# Binding the loops and strands of a Rhodococcus acyltransferase

The target is an acyltransferase from Rhodococcus, possibly a single domain of it. Its site combines loops rich in small and nonpolar residues with adjoining strands.

Target sequence: MNVSRCSVSPGVWFGSRRVSIGAGTFINYDCMFNTAAQISIGSNCDIGMGALFITGSHEMNHHTRRAGAAIASPIIVSDGVWIGARVTILPGTVIGRGAVIGAGAVVRGEVEPNAVYAGVPATKIRDLSCL

Starting design, a 94-residue helical minibinder: GKEREELAKELRELISKFLKAIEKVEDDEEFEKFLEKLRKAFEKLAKKYGEKEEFKGYESGYEMMFEVMMENPELMKLFMELKSKVAARLAASQ

Computed backbone of the complex, before any changes:
Amino acid sequence: MNVSRCSVSPGVWFGSRRVSIGAGTFINYDCMFNTAAQISIGSNCDIGMGALFITGSHEMNHHTRRAGAAIASPIIVSDGVWIGARVTILPGTVIGRGAVIGAGAVVRGEVEPNAVYAGVPATKIRDLSCL
Amino acid sequence: GKEREELAKELRELISKFLKAIEKVEDDEEFEKFLEKLRKAFEKLAKKYGEKEEFKGYESGYEMMFEVMMENPELMKLFMELKSKVAARLAASQ
């Protein structure tokens, strides 16, 4: 786990060492990192309290035990990202540089750089300047 | 304020409706339609209340709605339950 020169608040839970966090990044209270795969967070990010990072899931299986084969996909958060409180980030999510994720959102797939995403599921609500 | 109480009531009704609806979703096509309806329902509330004087100062209508949920523990519980079910289905369909 590479967390040099970042700030991690109380109540943060890391499932394993499969987490890297860049310099200047702040992780607020009670965030949870489910690390079935790698979670990579860039530099100068702000991660809101209670954010949940999920990298593991299961294939849908027979009705006698619905959770089938384990699957895992990494999460990548690029530099300068602001993630609001209680955001849920799903397996395989890639968040582009300077994006903003509104509080309470559920995020999947690719998030464009320098844009605001919000809602359940999160969708782009506007662009941001990179100047 | 009165506008915050009205928004909380509408959020509770909306979230409760979708909690019931997700239990009836049987396949991926139905789930995609469910998600679109959910997104539109939240957008409608965000636009309706985002223009009210009591809610000026929020960066988005979603921030406004989340703050109201934070003020109402039972409503937040319902919201988190809906999020959990939606997130589980989304993670499985990747």
């Amino acid at each position: 786990m590479n967390v040099s020169r970042c700030s991690v608040s109380p109540g943060v839970w890391f499932g394993s060492r499969r987490v890297s966090i860049g310099a200047g990044t702040f992780i607020n209270y009670d965030c949870m990192f489910n690390t079935a795969a790698q979670i990579s967070i860039g530099s100068n990010c702000d991660i809101g309290m209670g954010a949940l990072f999920i990298t593991g899931s299961h294939e849908m299986n027979h009705h006698t035990r619905r959770a089938g084969a384990a699957i895992a996909s990494p999460i990548i958060v690029s530099d300068g990202v602001w993630i609001g409180a209680r955001v849920t980030i799903l397996p395989g999510t890639v968040i582009g540089r300077g994006a903003v994720i509104g509080a309470g959102a559920v995020v999947r797939g690719e998030v464009e750089p320098n844009a605001v995403y919000a809602g359940v599921p999160a969708t782009k609500i506007r662009d941001l300047s990179c100047l | 304020g009165k506008e915050r109480e009205e928004l909380a009531k509408e959020l509770r009704e909306l979230i409760s409706k979708f909690l019931k609806a997700i239990e009836k979703v049987e396949d991926d096509e139905e789930f995609e339609k469910f998600l679109e309806k959910l997104r539109k329902a939240f957008e409608k509330l965000a636009k309706k209340y985002g223009e009210k004087e009591e809610f000026k100062g929020y960066e988005s209508g979603y921030e406004m709605m989340f703050e109201v949920m934070m003020e109402n523990p039972e409503l937040m519980k319902l919201f988190m339950e809906l999020k959990s079910k939606v997130a589980a289905r989304l993670a499985a369909s990747q």

All structures and effects on binding here are computational predictions, not measurements. Each step makes substitutions in the incumbent, the best binder so far.

## Helices 3 and 4 against the target's loops

What happens with Glu43Arg, Phe66Met and Phe79Trp? Binder Glu43 has no stable contact, Phe66 covers target Ala85, Arg86, Ala103 and Gly104, and Phe79 meets target Gly104 and Val120. The variant ranks far worse and cannot be placed reliably. Both phenyl rings may suit the flat surface around the glycine.

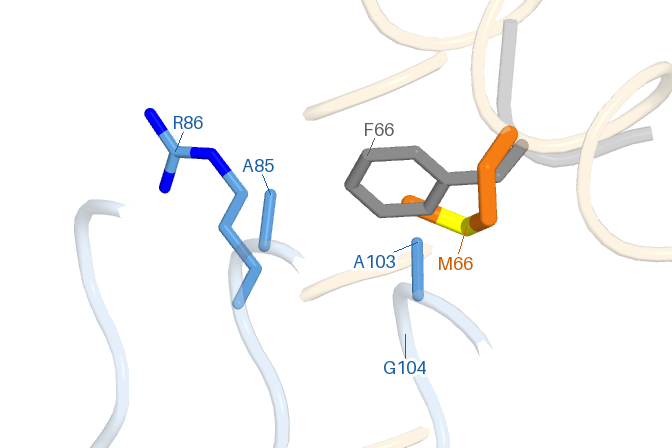
Phe66Met by target Ala85, Arg86, Ala103 and Gly104, with the old side chain gray, the new orange and the target blue. These views use one predicted model apiece and draw its polar contacts as dashes; the text goes by what most predictions agree on, which may be fewer bonds.

How do Leu35Val, Lys83Trp and Leu90Met fare? Binder Leu35 touches target Pro121, and binder Leu90 meets target Leu90 and Arg108. Lys83, on helix 4, hydrogen-bonds to the target's Arg86 backbone and Thr88 while lying against Gly104 and Val106. This step ranks far lower, with an uncertain pose. Tryptophan probably cannot reproduce lysine's bonds.

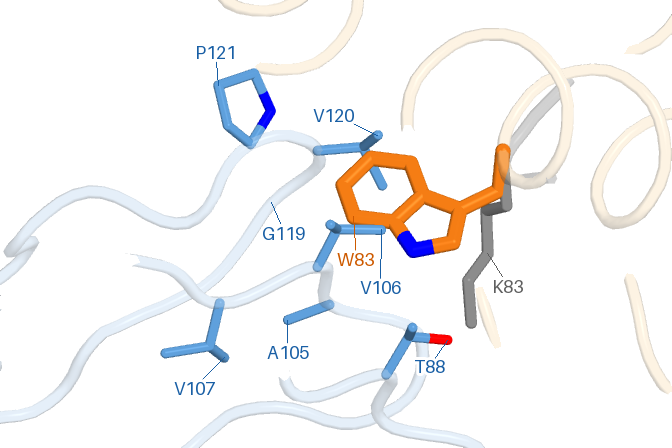
Lys83Trp, overlaid on the earlier pose, near target Thr88, Val106 and Val120.

What about Phe66Met with Lys83Gln? The original residues both contact target Arg86 and Gly104. The pair is expected to reduce affinity greatly, and no dependable complex emerges. Glutamine can hydrogen-bond but may lack lysine's reach.

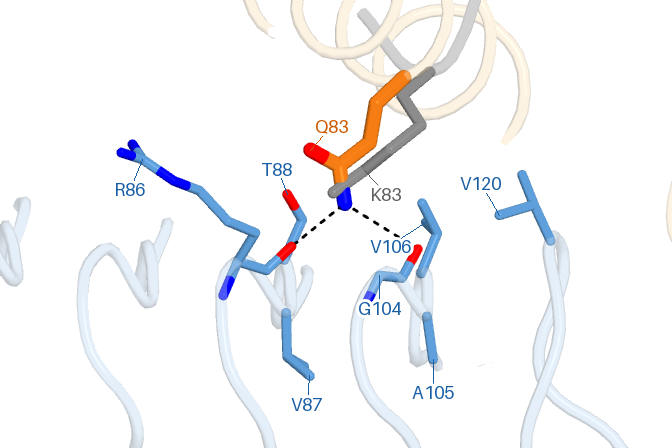
Lys83Gln near target Arg86, Thr88 and Val106.

Where do Glu59Tyr, Lys83Thr and Gln94Gly lead? Besides the bonded lysine, they replace binder Glu59, which lacks a steady partner, and Gln94, which grazes target Arg108. The design ranks far worse, its placement unresolved. Threonine is likely too short to make the lysine's bonds.

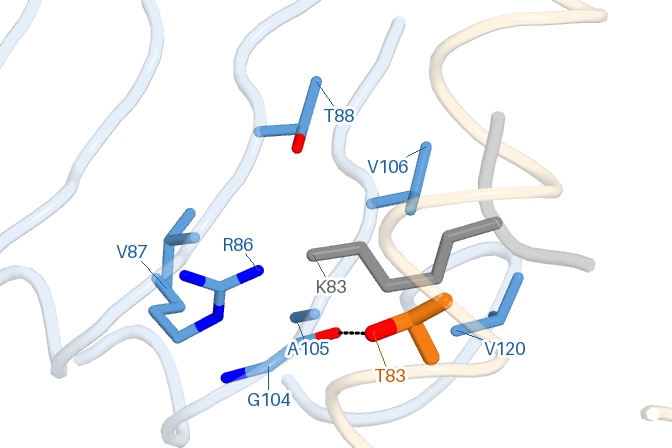
Lys83Thr near target Arg86, Thr88 and Val106.

What follows from Ile15Phe, Phe66Asp and Ala91Met? Binder Ile15, in helix 1, has no lasting target contact, Phe66 covers the patch around target Gly104, and Ala91 meets target Pro91. The result ranks far lower, without a trustworthy pose. Burying aspartate's charge on a largely nonpolar patch is plausibly costly.

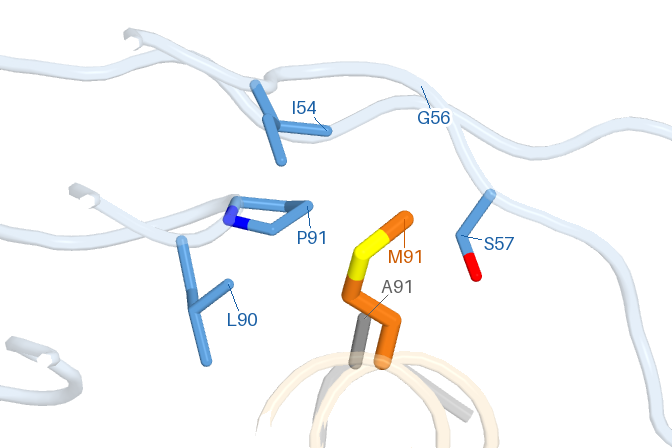
Ala91Met near target Ser57, Leu90 and Pro91.

How does Leu35Phe combine with Phe66Met? Binder Leu35 rests on target Pro121, and Phe66 on the surface around Ala103. The combination ranks far worse, and its binding mode is unclear. Methionine may cover less than the ring does, though the larger residue at 35 could also interfere.

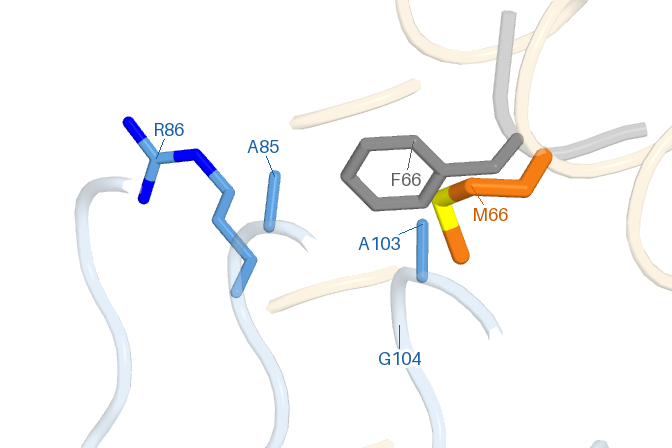
Phe66Met beside target Ala85, Arg86, Ala103 and Gly104.

What comes of Glu59Leu and Met80Ser? Binder Glu59, on helix 3, has no regular partner, and Met80 only brushes target Arg86. A large drop in affinity is predicted, with no reliable pose. These sparse contacts do not explain it.

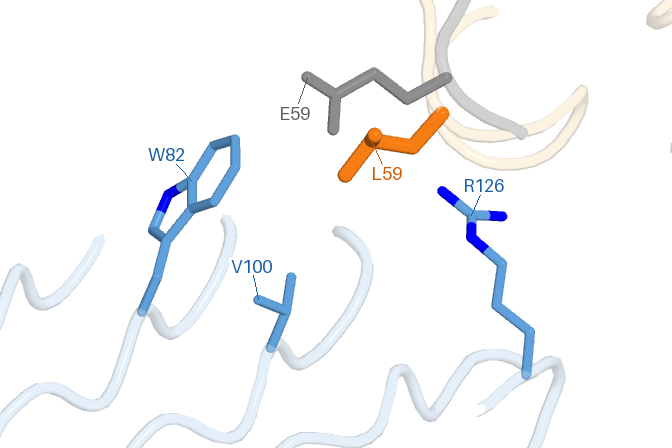
Glu59Leu near target Trp82, Val100 and Arg126.

And Phe79Tyr with Ala92Ile? Binder Phe79 lies against target Gly104 and Val120, while Ala92 skims target Ser57 and His58. The variant ranks worse and is not placed with confidence. There may be little room for the added hydroxyl or the branched side chain.

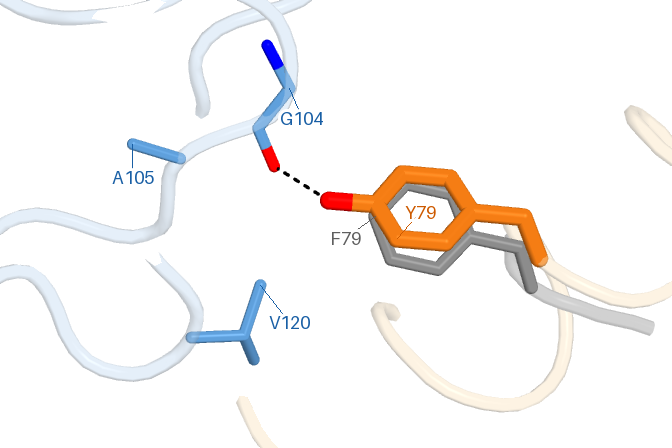
Phe79Tyr beside target Gly104, Ala105 and Val120.

## The surface around target Val120 and Pro121

What do Leu38Met and Leu90Met do? Binder Leu38, on helix 2, just reaches target Val120, and binder Leu90 contacts target Leu90 and Arg108. The pair ranks far better and becomes the incumbent. Met38 settles against Val120, Met90 adds target Val106 and Pro121 to its predecessor's partners, and binder Arg89 meets target Met60. Flexible methionine probably fills this nonpolar surface more fully, though neither substitution is isolated. Leu90Met's earlier poor showing may therefore reflect its companions.

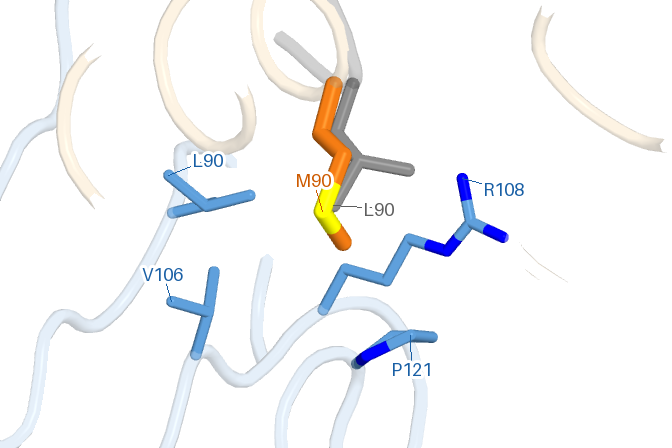
Leu90Met among target Leu90, Val106, Arg108 and Pro121.

How do Phe66Met and Lys83Gln fare in this background? Binder Phe66 retains its patch, and Lys83 keeps its hydrogen bonds while touching target Val106 and Val120. The step ranks far lower, with no dependable pose. The added packing apparently cannot compensate for changing these two residues.

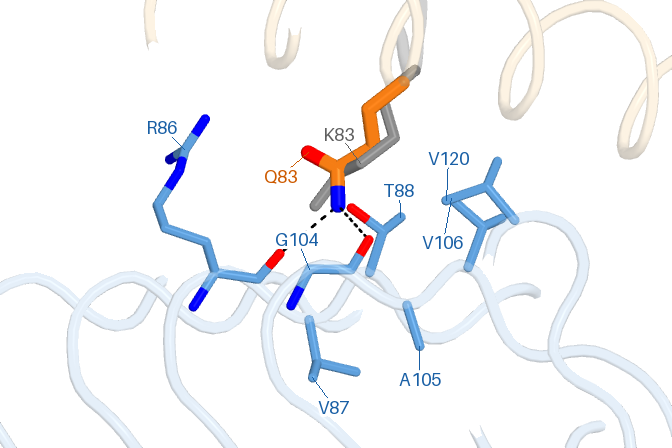
Lys83Gln near target Arg86, Thr88, Val106 and Val120.

What is the effect of Leu35Asp, Tyr62Trp and Ser93Asn? Binder Leu35 meets target Pro121, Tyr62 lies over target Ala118 and Gly119, and Ser93 has no steady contact. The design ranks far worse and cannot be positioned reliably. A charge against proline or a larger ring over glycine could be responsible.

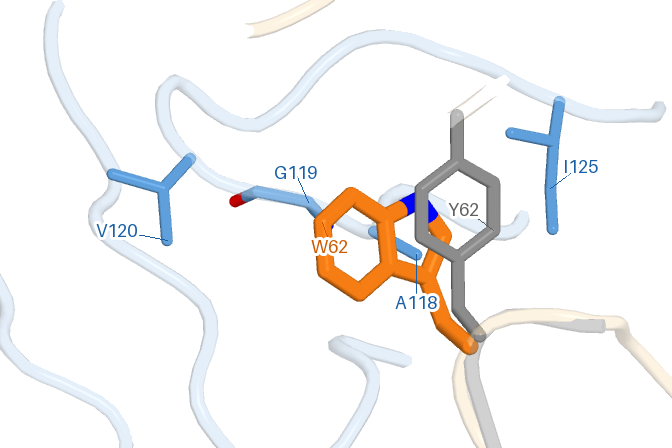
Tyr62Trp, overlaid on the earlier pose, by target Ala118, Gly119, Val120 and Ile125.

What about Arg39Glu and Lys83Gly? Binder Arg39 now leans on target Thr123, and Lys83 bonds to the target's Arg86 backbone and Thr88. Affinity is expected to fall sharply, and the pose is uncertain. Glycine removes the bonding side chain and may also weaken helix 4.

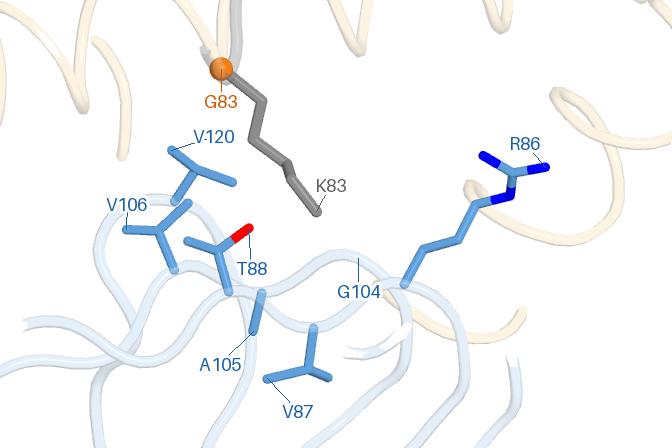
Lys83Gly, overlaid on the earlier pose, near target Arg86, Thr88 and Val106.

How do Glu32Asp and Arg39His compare? In the incumbent, binder Glu32 forms a salt bridge with target Arg108, and Arg39 touches target Thr123. They rank far lower, leaving the placement in doubt. Aspartate keeps the charge but may be too short for the bridge.

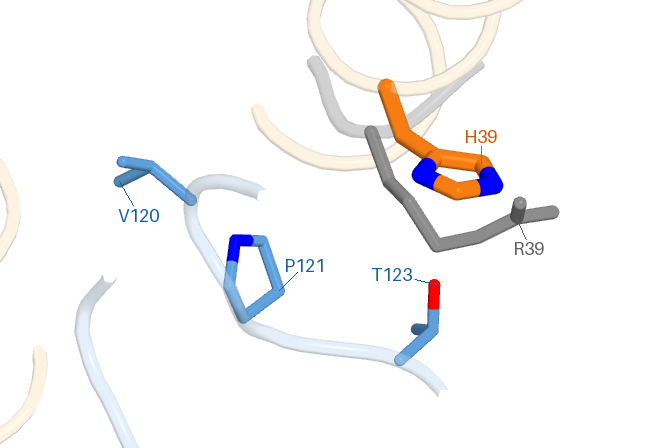
Arg39His near target Val120, Pro121 and Thr123.

Where do Met38Leu and Phe42Tyr take the design? Binder Met38 contacts target Val120, while Phe42, also on helix 2, has no consistent partner. This variant ranks higher and is carried forward. The restored Leu38 holds Val120, Tyr42 reaches target Gly119, and binder Arg39 gains target Pro121. Tyrosine's extra reach may help, and methionine at 38 appears dispensable.

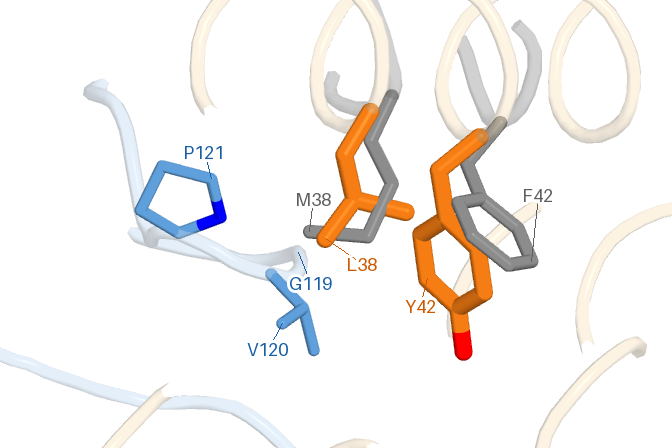
Met38Leu and Phe42Tyr beside target Gly119, Val120 and Pro121.

## Polar contacts with the loops and strands

What happens with Leu19Phe and Lys83Gln? Binder Leu19, in helix 1, makes no stable target contact, while Lys83 bonds to the target's Arg86 backbone and touches Val106. The pair ranks far worse, with no credible pose. With Phe66 intact, suspicion falls on losing the lysine, although Phe19 could disturb the binder's fold.

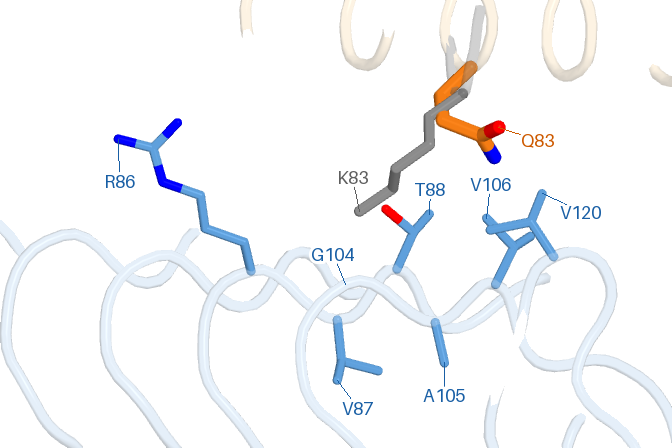
Lys83Gln, overlaid on the earlier pose, near target Arg86, Thr88 and Val106.

How do Arg39Gln, Tyr42Gln and Gln94Met fare? Binder Arg39 touches target Pro121 and Thr123, Tyr42 meets target Gly119, and the terminal Gln94 grazes target Arg108. Together they are expected to enhance affinity, and all three join the incumbent. Gln39 keeps Thr123, Gln42 lies against target Val120 and hydrogen-bonds to its backbone, and Met94 covers target Pro91 as binder Ala91 lets go. Binder Glu59, Val86 and Ala87 gain contact with target Ile125, Val120 and Val106, respectively. The backbone bond and the nonpolar cover for proline plausibly both contribute.

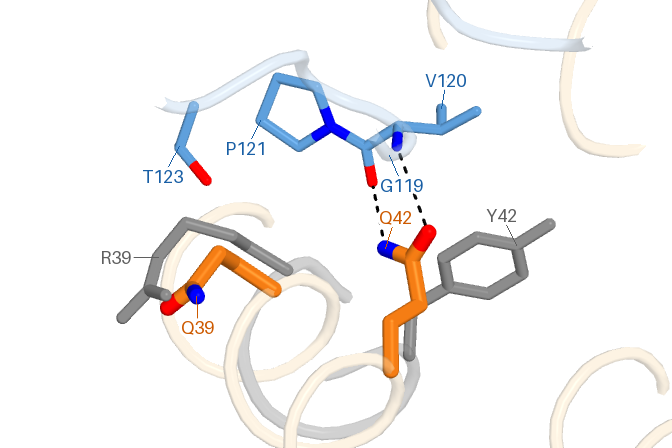
Tyr42Gln and Arg39Gln beside target Gly119, Val120, Pro121 and Thr123.

What do Glu59Gln and Met76Arg bring? Binder Glu59 touches target Ile125 and forms a salt bridge with Arg126, while Met76 brushes target Arg86. The variant ranks about the same, so the incumbent stays. Gln59 keeps Ile125 and hydrogen-bonds to Arg126, and Arg76 finds no steady partner. Binder Phe66 loses target Ala85, and Lys83 loses its bond to target Thr88. A neutral hydrogen bond may be enough at 59.

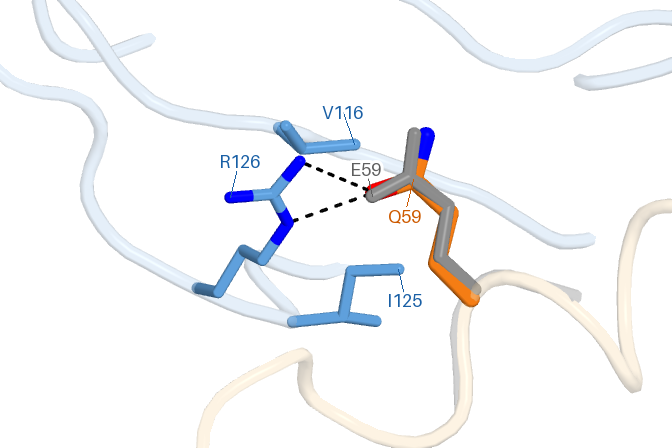
Glu59Gln near target Val116, Ile125 and Arg126.

## What this target wants

The best design carries Arg39Gln, Phe42Gln, Leu90Met and Gln94Met. It ranks far better than the start, and its predicted interface is confident.

Final sequence: GKEREELAKELRELISKFLKAIEKVEDDEEFEKFLEKLQKAQEKLAKKYGEKEEFKGYESGYEMMFEVMMENPELMKLFMELKSKVAARMAASM

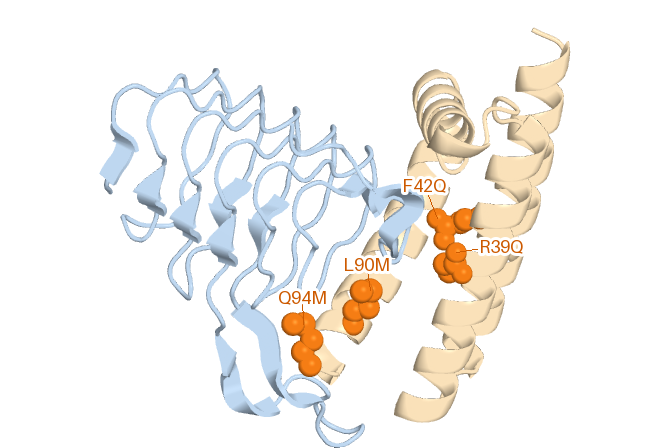
The final complex, with the target pale blue, the binder pale orange and side chains that differ from the start as orange spheres.

The predictions favor keeping binder Phe66 and Phe79 around target Gly104, Tyr62 over target Ala118 and Gly119, and Lys83 as a long donor to the target's loop backbone and Thr88. Every variant altering one of these ranks lower, though always with other substitutions present.

They also favor nonpolar binder side chains on the target's valines and prolines: Leu35 on Pro121, Leu38 and Val86 on Val120, Met90 across Val106 and Pro121, and Met94 on Pro91. Among polar binder residues, glutamine suits 42 for bonding to the target's Val120 backbone and 39 beside Thr123. Glu32 pairs with target Arg108, and either glutamate or glutamine at 59 serves target Arg126.

The changes to avoid, on these predictions, are replacing Lys83, placing acidic residues on the nonpolar patches, and enlarging or removing the rings at 62, 66 and 79.